User: The target is hemerythrin from Oxalicibacterium faecigallinarum.

Target sequence: MSENIYEALRASHELQRTLCRKMLRASPKGDNRKALAKELAEELAAHAAAEERFLYAPILMNDMGLDPSRHALSEHHKIDEAVEKLSSLDPSGEAWLNHAKELSKLVHHHLKEEEKKFFQISGKILSDTQKTRLATQYRKDYQRMHHVLASK

Starting minibinder: MTWDLLSDEEKKIVEKAAKKLGIVLEPFKRKGRFIVRKIEENGKISYIVVILKPASDKDPDTYVIGYYMLIEADAEANPLSIRAKEGNKEIKL

Predicted complex (target, then binder):
Amino acid sequence: MSENIYEALRASHELQRTLCRKMLRASPKGDNRKALAKELAEELAAHAAAEERFLYAPILMNDMGLDPSRHALSEHHKIDEAVEKLSSLDPSGEAWLNHAKELSKLVHHHLKEEEKKFFQISGKILSDTQKTRLATQYRKDYQRMHHVLASK
Amino acid sequence: MTWDLLSDEEKKIVEKAAKKLGIVLEPFKRKGRFIVRKIEENGKISYIVVILKPASDKDPDTYVIGYYMLIEADAEANPLSIRAKEGNKEIKL
């Protein structure tokens, strides 16, 4: 198996970007806004949980990784709060669209910062063997978390 | 991740370790975040547990390390040994 943790995480990052774009383009009429926001929320939560277990945990143990990991966790929290707030708003309203745009901005900022900075730092910490082993562990947990979240 | 997203095994090891260390978990379950990683090597089971808390009431969106734990455990998630830090200070069991 040659997939590394960064390739596995980038697959979710691209899906998150796509879901943000679809959510912002969805008609205020019908159920599409609600369905896409739910799909995005599940993707964000499943990705973050598996990423925290299989990337952030090992990186937090290294002096070089501590501050970047705390920053990333704070961004996960802000995204979680934005998702919760969006779920409390009427999907047909202007307030919903404004908050959905803010959620998309938070997601894009987080993903860009991770891909440009965090992955580089983690690449200095993790061995090649760890990178491939963590990919397998991440993908298994990511799938498990989607099943957990879908049943709620 | 928030407390509700931990598996039953993960919740068990966190609760048992917190009890041995005298940590009151309820504030962290409401406002904190948890990272738990199980490691199985050479027939031994261990866990890394990180409990994070808001930096302050004034800055509730920034998270800092509350506790960091390295736990050796048996197959029933009973802690056999715990090495832990609160912030920068080591806690002895």

All structures and changes in affinity here are computed predictions, not measurements.

The first round swaps binder Val36 to Trp and Leu52 to Met. Val36 grazes target Arg53, and Leu52 rests against target Leu73. What happens?

Reply: Predicted affinity decreases sharply, and no reliable binding pose emerges. The bulky tryptophan may not fit, but either swap could be responsible. The starting design remains the current lead.

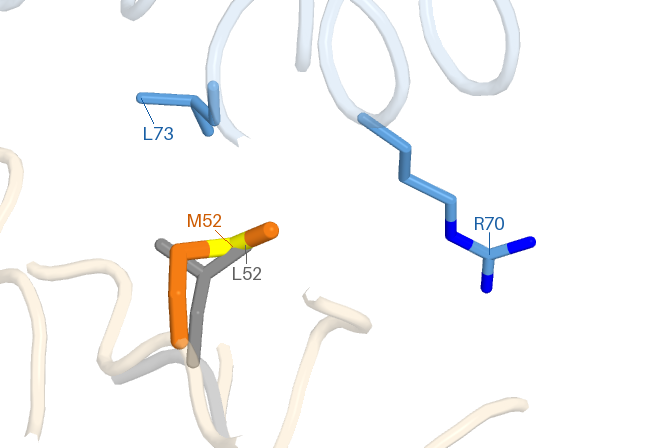
Leu52 to Met near target Arg70 and Leu73, with the old side chain gray, the new one orange and target residues blue. Only one of the repeated predictions is pictured each time, with dashes for its possible hydrogen bonds; some don't hold up in repeat predictions, and the text doesn't count them.

User: What about Arg37 to Gln? This strand residue lies against target Ala57.

Reply: Predicted affinity increases, making this the current lead. Gln37 keeps Ala57, adds target Phe54 and hydrogen-bonds to the backbone of target Arg53. A neutral side chain probably suits this largely nonpolar patch beside a positive charge.

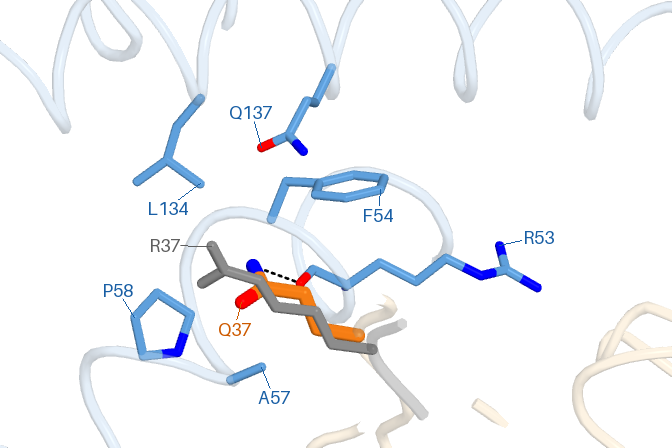
Arg37 to Gln with target Arg53, Phe54 and Ala57.

User: Next come Asp4 to Asn, Glu41 to Leu and Ile48 to Ala. Asp4 forms a salt bridge with target Lys152, Glu41 has no stable contact, and Ile48 touches target Met61.

Reply: Together they decrease predicted affinity and are dropped. Asn4 only brushes Lys152, Ala48 still meets Met61, and binder Gln37 loses its hydrogen bond, though binder Ile65 packs against target Arg70. The missing charge pair and smaller nonpolar side chain are both plausible causes.

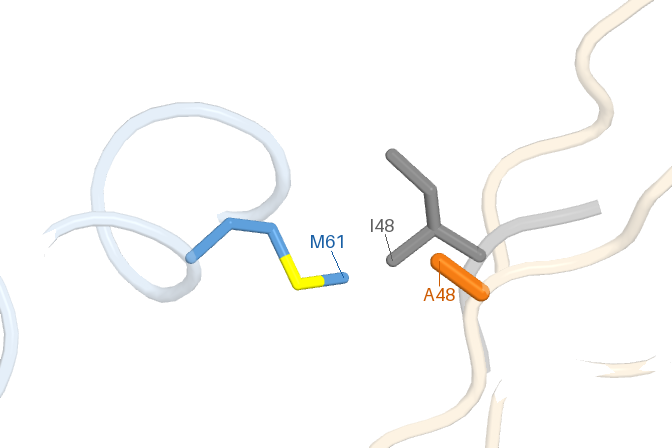
Ile48 to Ala beside target Met61.

User: And Gln37 to Met, Val49 to Leu and Asn88 to Lys? Only Gln37 consistently touches the target, at Arg53, Phe54 and Ala57.

Reply: The trio increases predicted affinity and enters the current lead. Met37 gives up the hydrogen bond but covers target Phe54, Ala57 and Pro58, while binder Ile65 packs against target Arg70. Leu49 and Lys88 make no lasting contact. Better nonpolar coverage is a likely explanation, although methionine's contribution is not isolated.

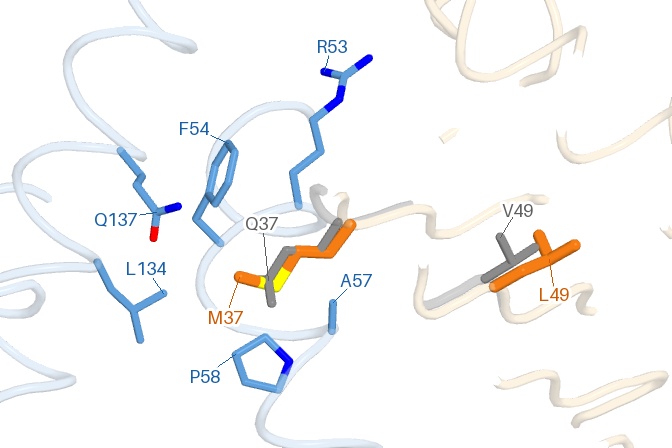
Gln37 to Met and Val49 to Leu, with target Phe54, Ala57 and Pro58.

User: Suppose we swap Glu10 to Gln and Met37 to Thr. Glu10, in the binder's helix, pairs with target Arg53, and Met37 covers that nonpolar patch.

Reply: There is a large decrease in predicted affinity, with no dependable pose, so neither stays. Glutamine lacks the charge for a salt bridge and threonine lacks methionine's reach; either could matter.

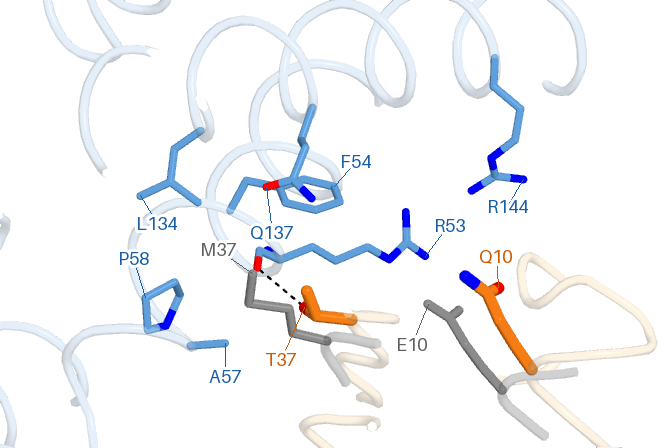
Met37 to Thr and Glu10 to Gln, with target Arg53, Phe54, Ala57 and Pro58.

User: How does Leu5 to Met fare? This loop residue contacts target Met145, and its backbone hydrogen-bonds to target Arg53.

Reply: Predicted affinity decreases steeply, and Leu5 stays. The pose is too uncertain to assign contacts. Both side chains are nonpolar, so leucine's branched shape may be what counts.

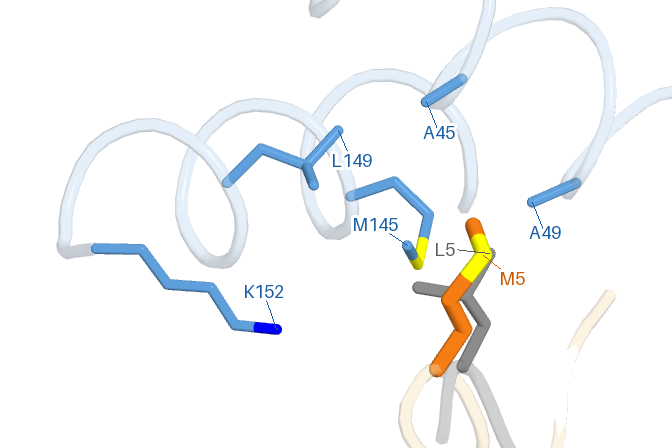
Leu5 to Met near target Met145 and Leu149.

User: Now Arg83 to Lys and Lys85 to Tyr, on the binder's fourth strand. Neither old residue has a persistent target contact.

Reply: Predicted affinity increases, and both join the current lead. The new residues make no persistent contact either, so the interface offers no explanation.

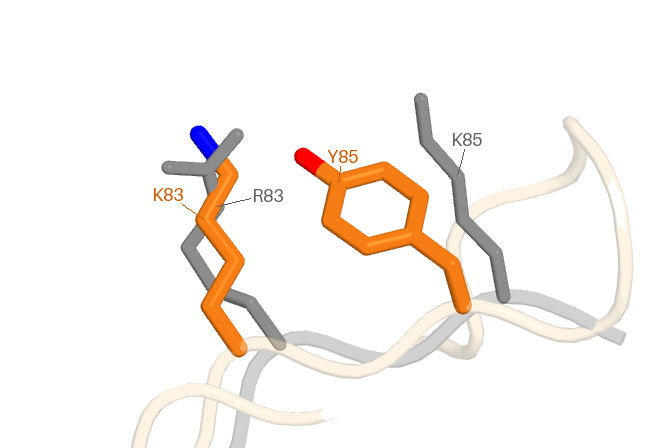
Arg83 to Lys and Lys85 to Tyr, with no target residue close enough to draw.

User: What does Leu5 to Met do in this background? Leu5 still touches target Met145 and Arg53.

Reply: Again predicted affinity decreases greatly, and the swap is discarded. Met5 keeps both contacts and adds target Ala45 and Leu149, while binder Ile65 loses target Arg70. Touching more residues need not mean fitting better; flexible methionine may seat this loop less securely.

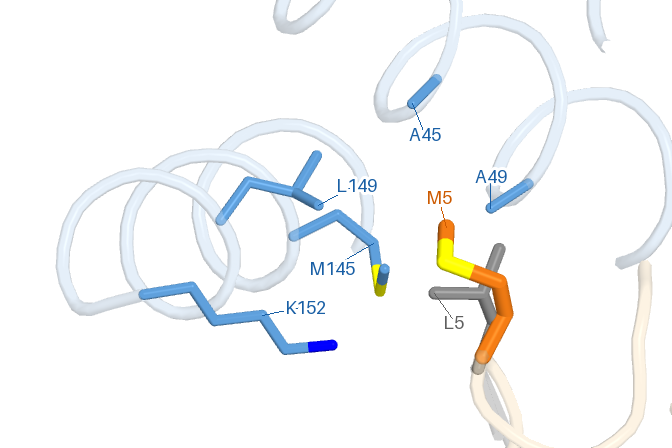
Leu5 to Met with target Ala45, Met145 and Leu149.

User: What about Ile65 to Asn, in a loop lying against target Leu66 and Arg70?

Reply: This increases predicted affinity and becomes the current lead. Asn65 has no regular target contact, but its surroundings rearrange. Binder Tyr63 packs against target Ser74, while Val64's backbone and Tyr68 engage target Arg70. Binder Leu52 leaves target Leu73, and binder Asp61 leaves target His77. Asparagine, common in turns, may let the loop settle more favorably.

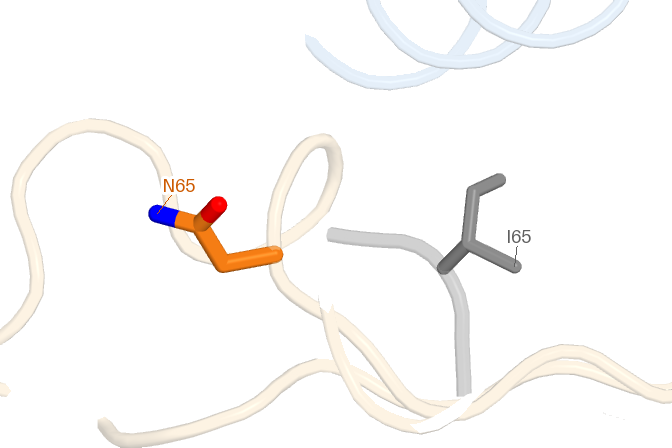
Ile65 to Asn, with the old binder overlaid on the new pose and no target residue close enough to draw.

User: Next is Leu6 to Lys. The leucine only skims target Arg53.

Reply: A large decrease in predicted affinity rules it out. Lys6 puts a positive charge near Arg53, which loses its contacts with binder Met1 and Leu5. Repulsion probably unsettles this segment, despite added packing around target Leu73 and His76.

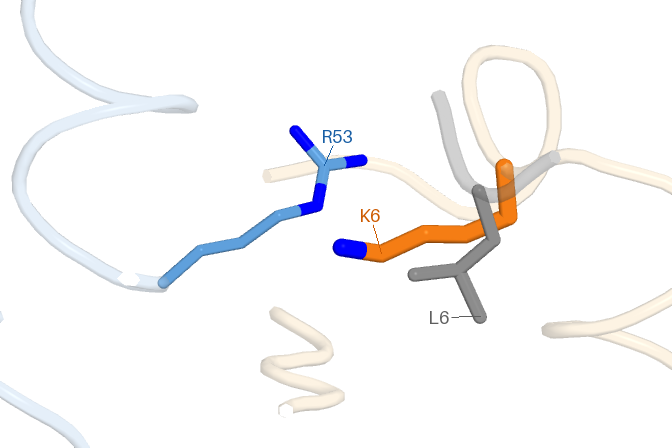
Leu6 to Lys beside target Arg53.

User: And Ser7 to Gln? The serine lightly touches target Arg53 and Arg144.

Reply: Predicted affinity decreases markedly, so serine stays. Gln7 packs against Arg144, but amid shifts elsewhere, binder Val64 loses its bond to target Arg70 and binder Lys83 loses a salt bridge that the current lead makes with target Asp63. The longer side chain may nudge the whole binder aside.

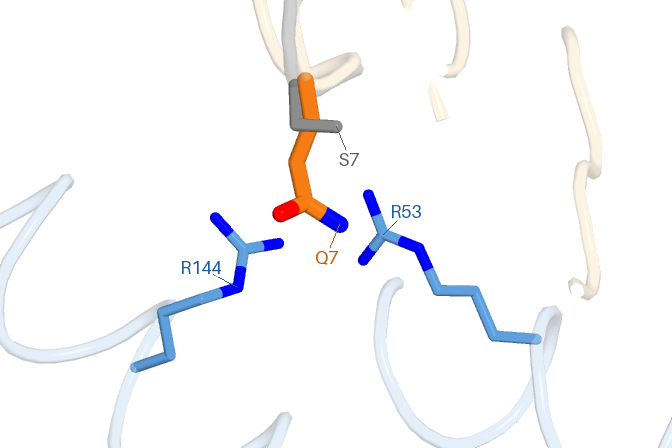
Ser7 to Gln with target Arg53 and Arg144.

User: How about Glu86 to Lys, a strand position with no sustained target contact?

Reply: Predicted affinity is essentially unchanged, and the current lead stands. Lys86 also stays off the target, which probably explains the tolerance, although binder Val64's bond to target Arg70 disappears.

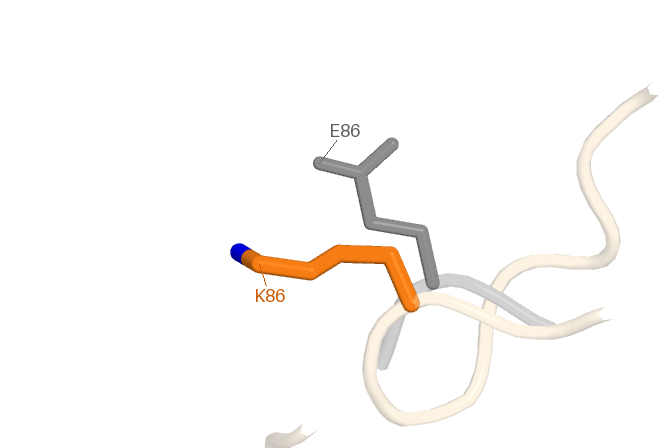
Glu86 to Lys, with no target residue close enough to draw.

User: Then Ile71 to Leu, where the isoleucine just reaches target Met61?

Reply: The swap decreases predicted affinity substantially and is not kept. Leu71 has no firm target contact. Binder Tyr68 moves from target Arg70 to Leu60 and Leu66, binder Val64 also loses Arg70, and binder Glu72 leaves target Met61. Isoleucine's beta branching favors strands and may hold these neighbors in position.

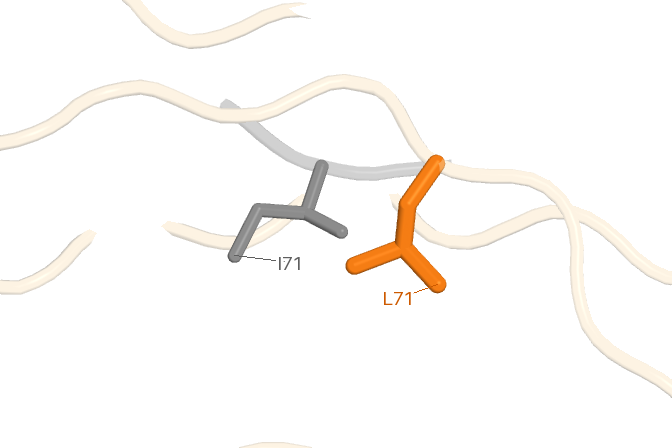
Ile71 to Leu, with the old binder overlaid on the new pose and no target residue close enough to draw.

User: Consider Glu10 to Gln, Ile35 to Val and Val64 to Leu. On the target, Glu10 pairs with Arg53, Ile35 spans Glu52, Ala57 and Leu73, and Val64's backbone bonds to Arg70.

Reply: Predicted affinity decreases heavily, and all three are dropped. Gln10 loses the salt bridge, and Val35 touches target Glu52 and Arg53 but neither Ala57 nor Leu73. Leu64 keeps its bond and adds packing with target Arg70 and His71. Arg53's hydrogen bond shifts from binder Leu5 to Val36. Lost charge and nonpolar reach are likely causes, but cannot be separated.

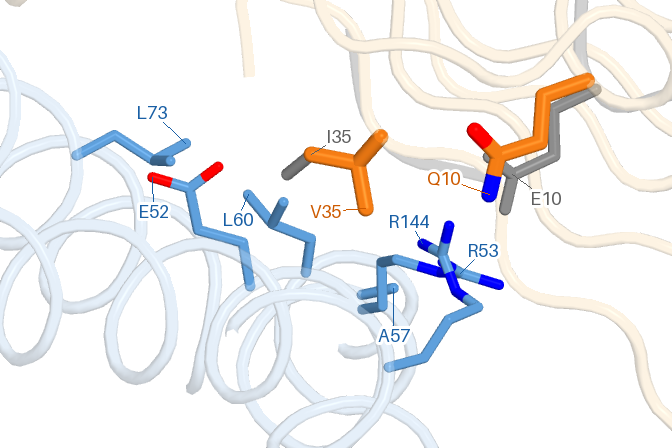
Ile35 to Val and Glu10 to Gln, with target Glu52, Arg53, Ala57 and Leu73.

User: What if we swap Met37 to Arg? The methionine covers target Phe54, Ala57 and Pro58.

Reply: Predicted affinity shows a large decrease, so Met37 stays. Arg37 keeps Phe54 and Ala57 but misses Pro58. Binder Leu5 loses its bond to target Arg53, and Val64 and Tyr68 lose target Arg70. As the earlier comparison with glutamine suggests, a positive charge seems ill suited here.

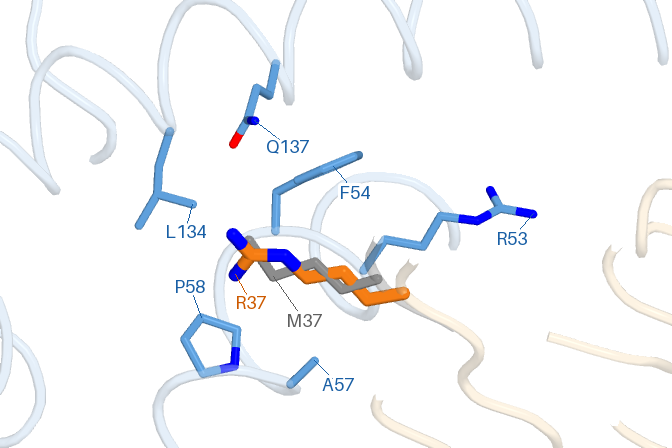
Met37 to Arg with target Phe54, Ala57 and Pro58.

User: Which design is best overall, and what does this target want?

Reply: The lead from round nine, whose predicted affinity is far above the start's. It carries Arg37 to Met, Val49 to Leu, Ile65 to Asn, Arg83 to Lys, Lys85 to Tyr and Asn88 to Lys.

Final sequence: MTWDLLSDEEKKIVEKAAKKLGIVLEPFKRKGRFIVMKIEENGKISYILVILKPASDKDPDTYVNGYYMLIEADAEANPLSIKAYEGKKEIKL

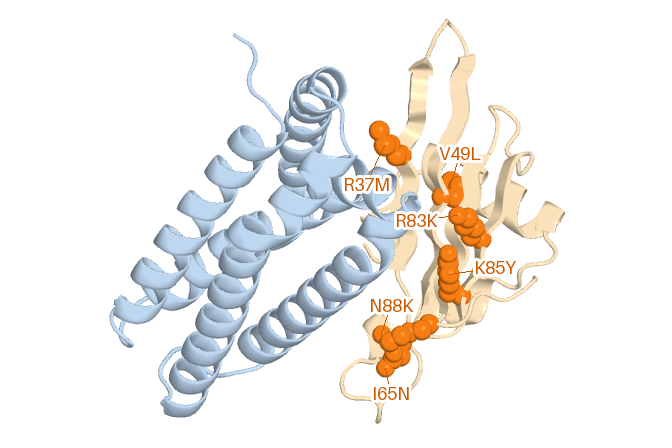
The final complex, with the target pale blue, the binder pale orange and side chains that differ from the start as orange spheres.

The predictions favor nonpolar strand residues across the target's helical face: binder Ile35 on Ala57 and Leu73, Met37 on Phe54, Ala57 and Pro58, and Ile48, Val50 and Leu70 around Leu60 and Met61. Complementary charges accompany them, though none is tested alone: binder Asp4 with target Lys152, Glu10 with Arg53, Arg33 with Glu52 and Asp80, and Lys83 with Asp63.

They also favor branched Leu5 against target Met145, small Ser7, strand-forming Ile71, and polar Asn65 in the loop whose neighbors meet target Arg70, Ser74 and His77. They disfavor positive charge at binder positions 6 and 37, near target Arg53, and even mild changes of shape at positions 5 and 71.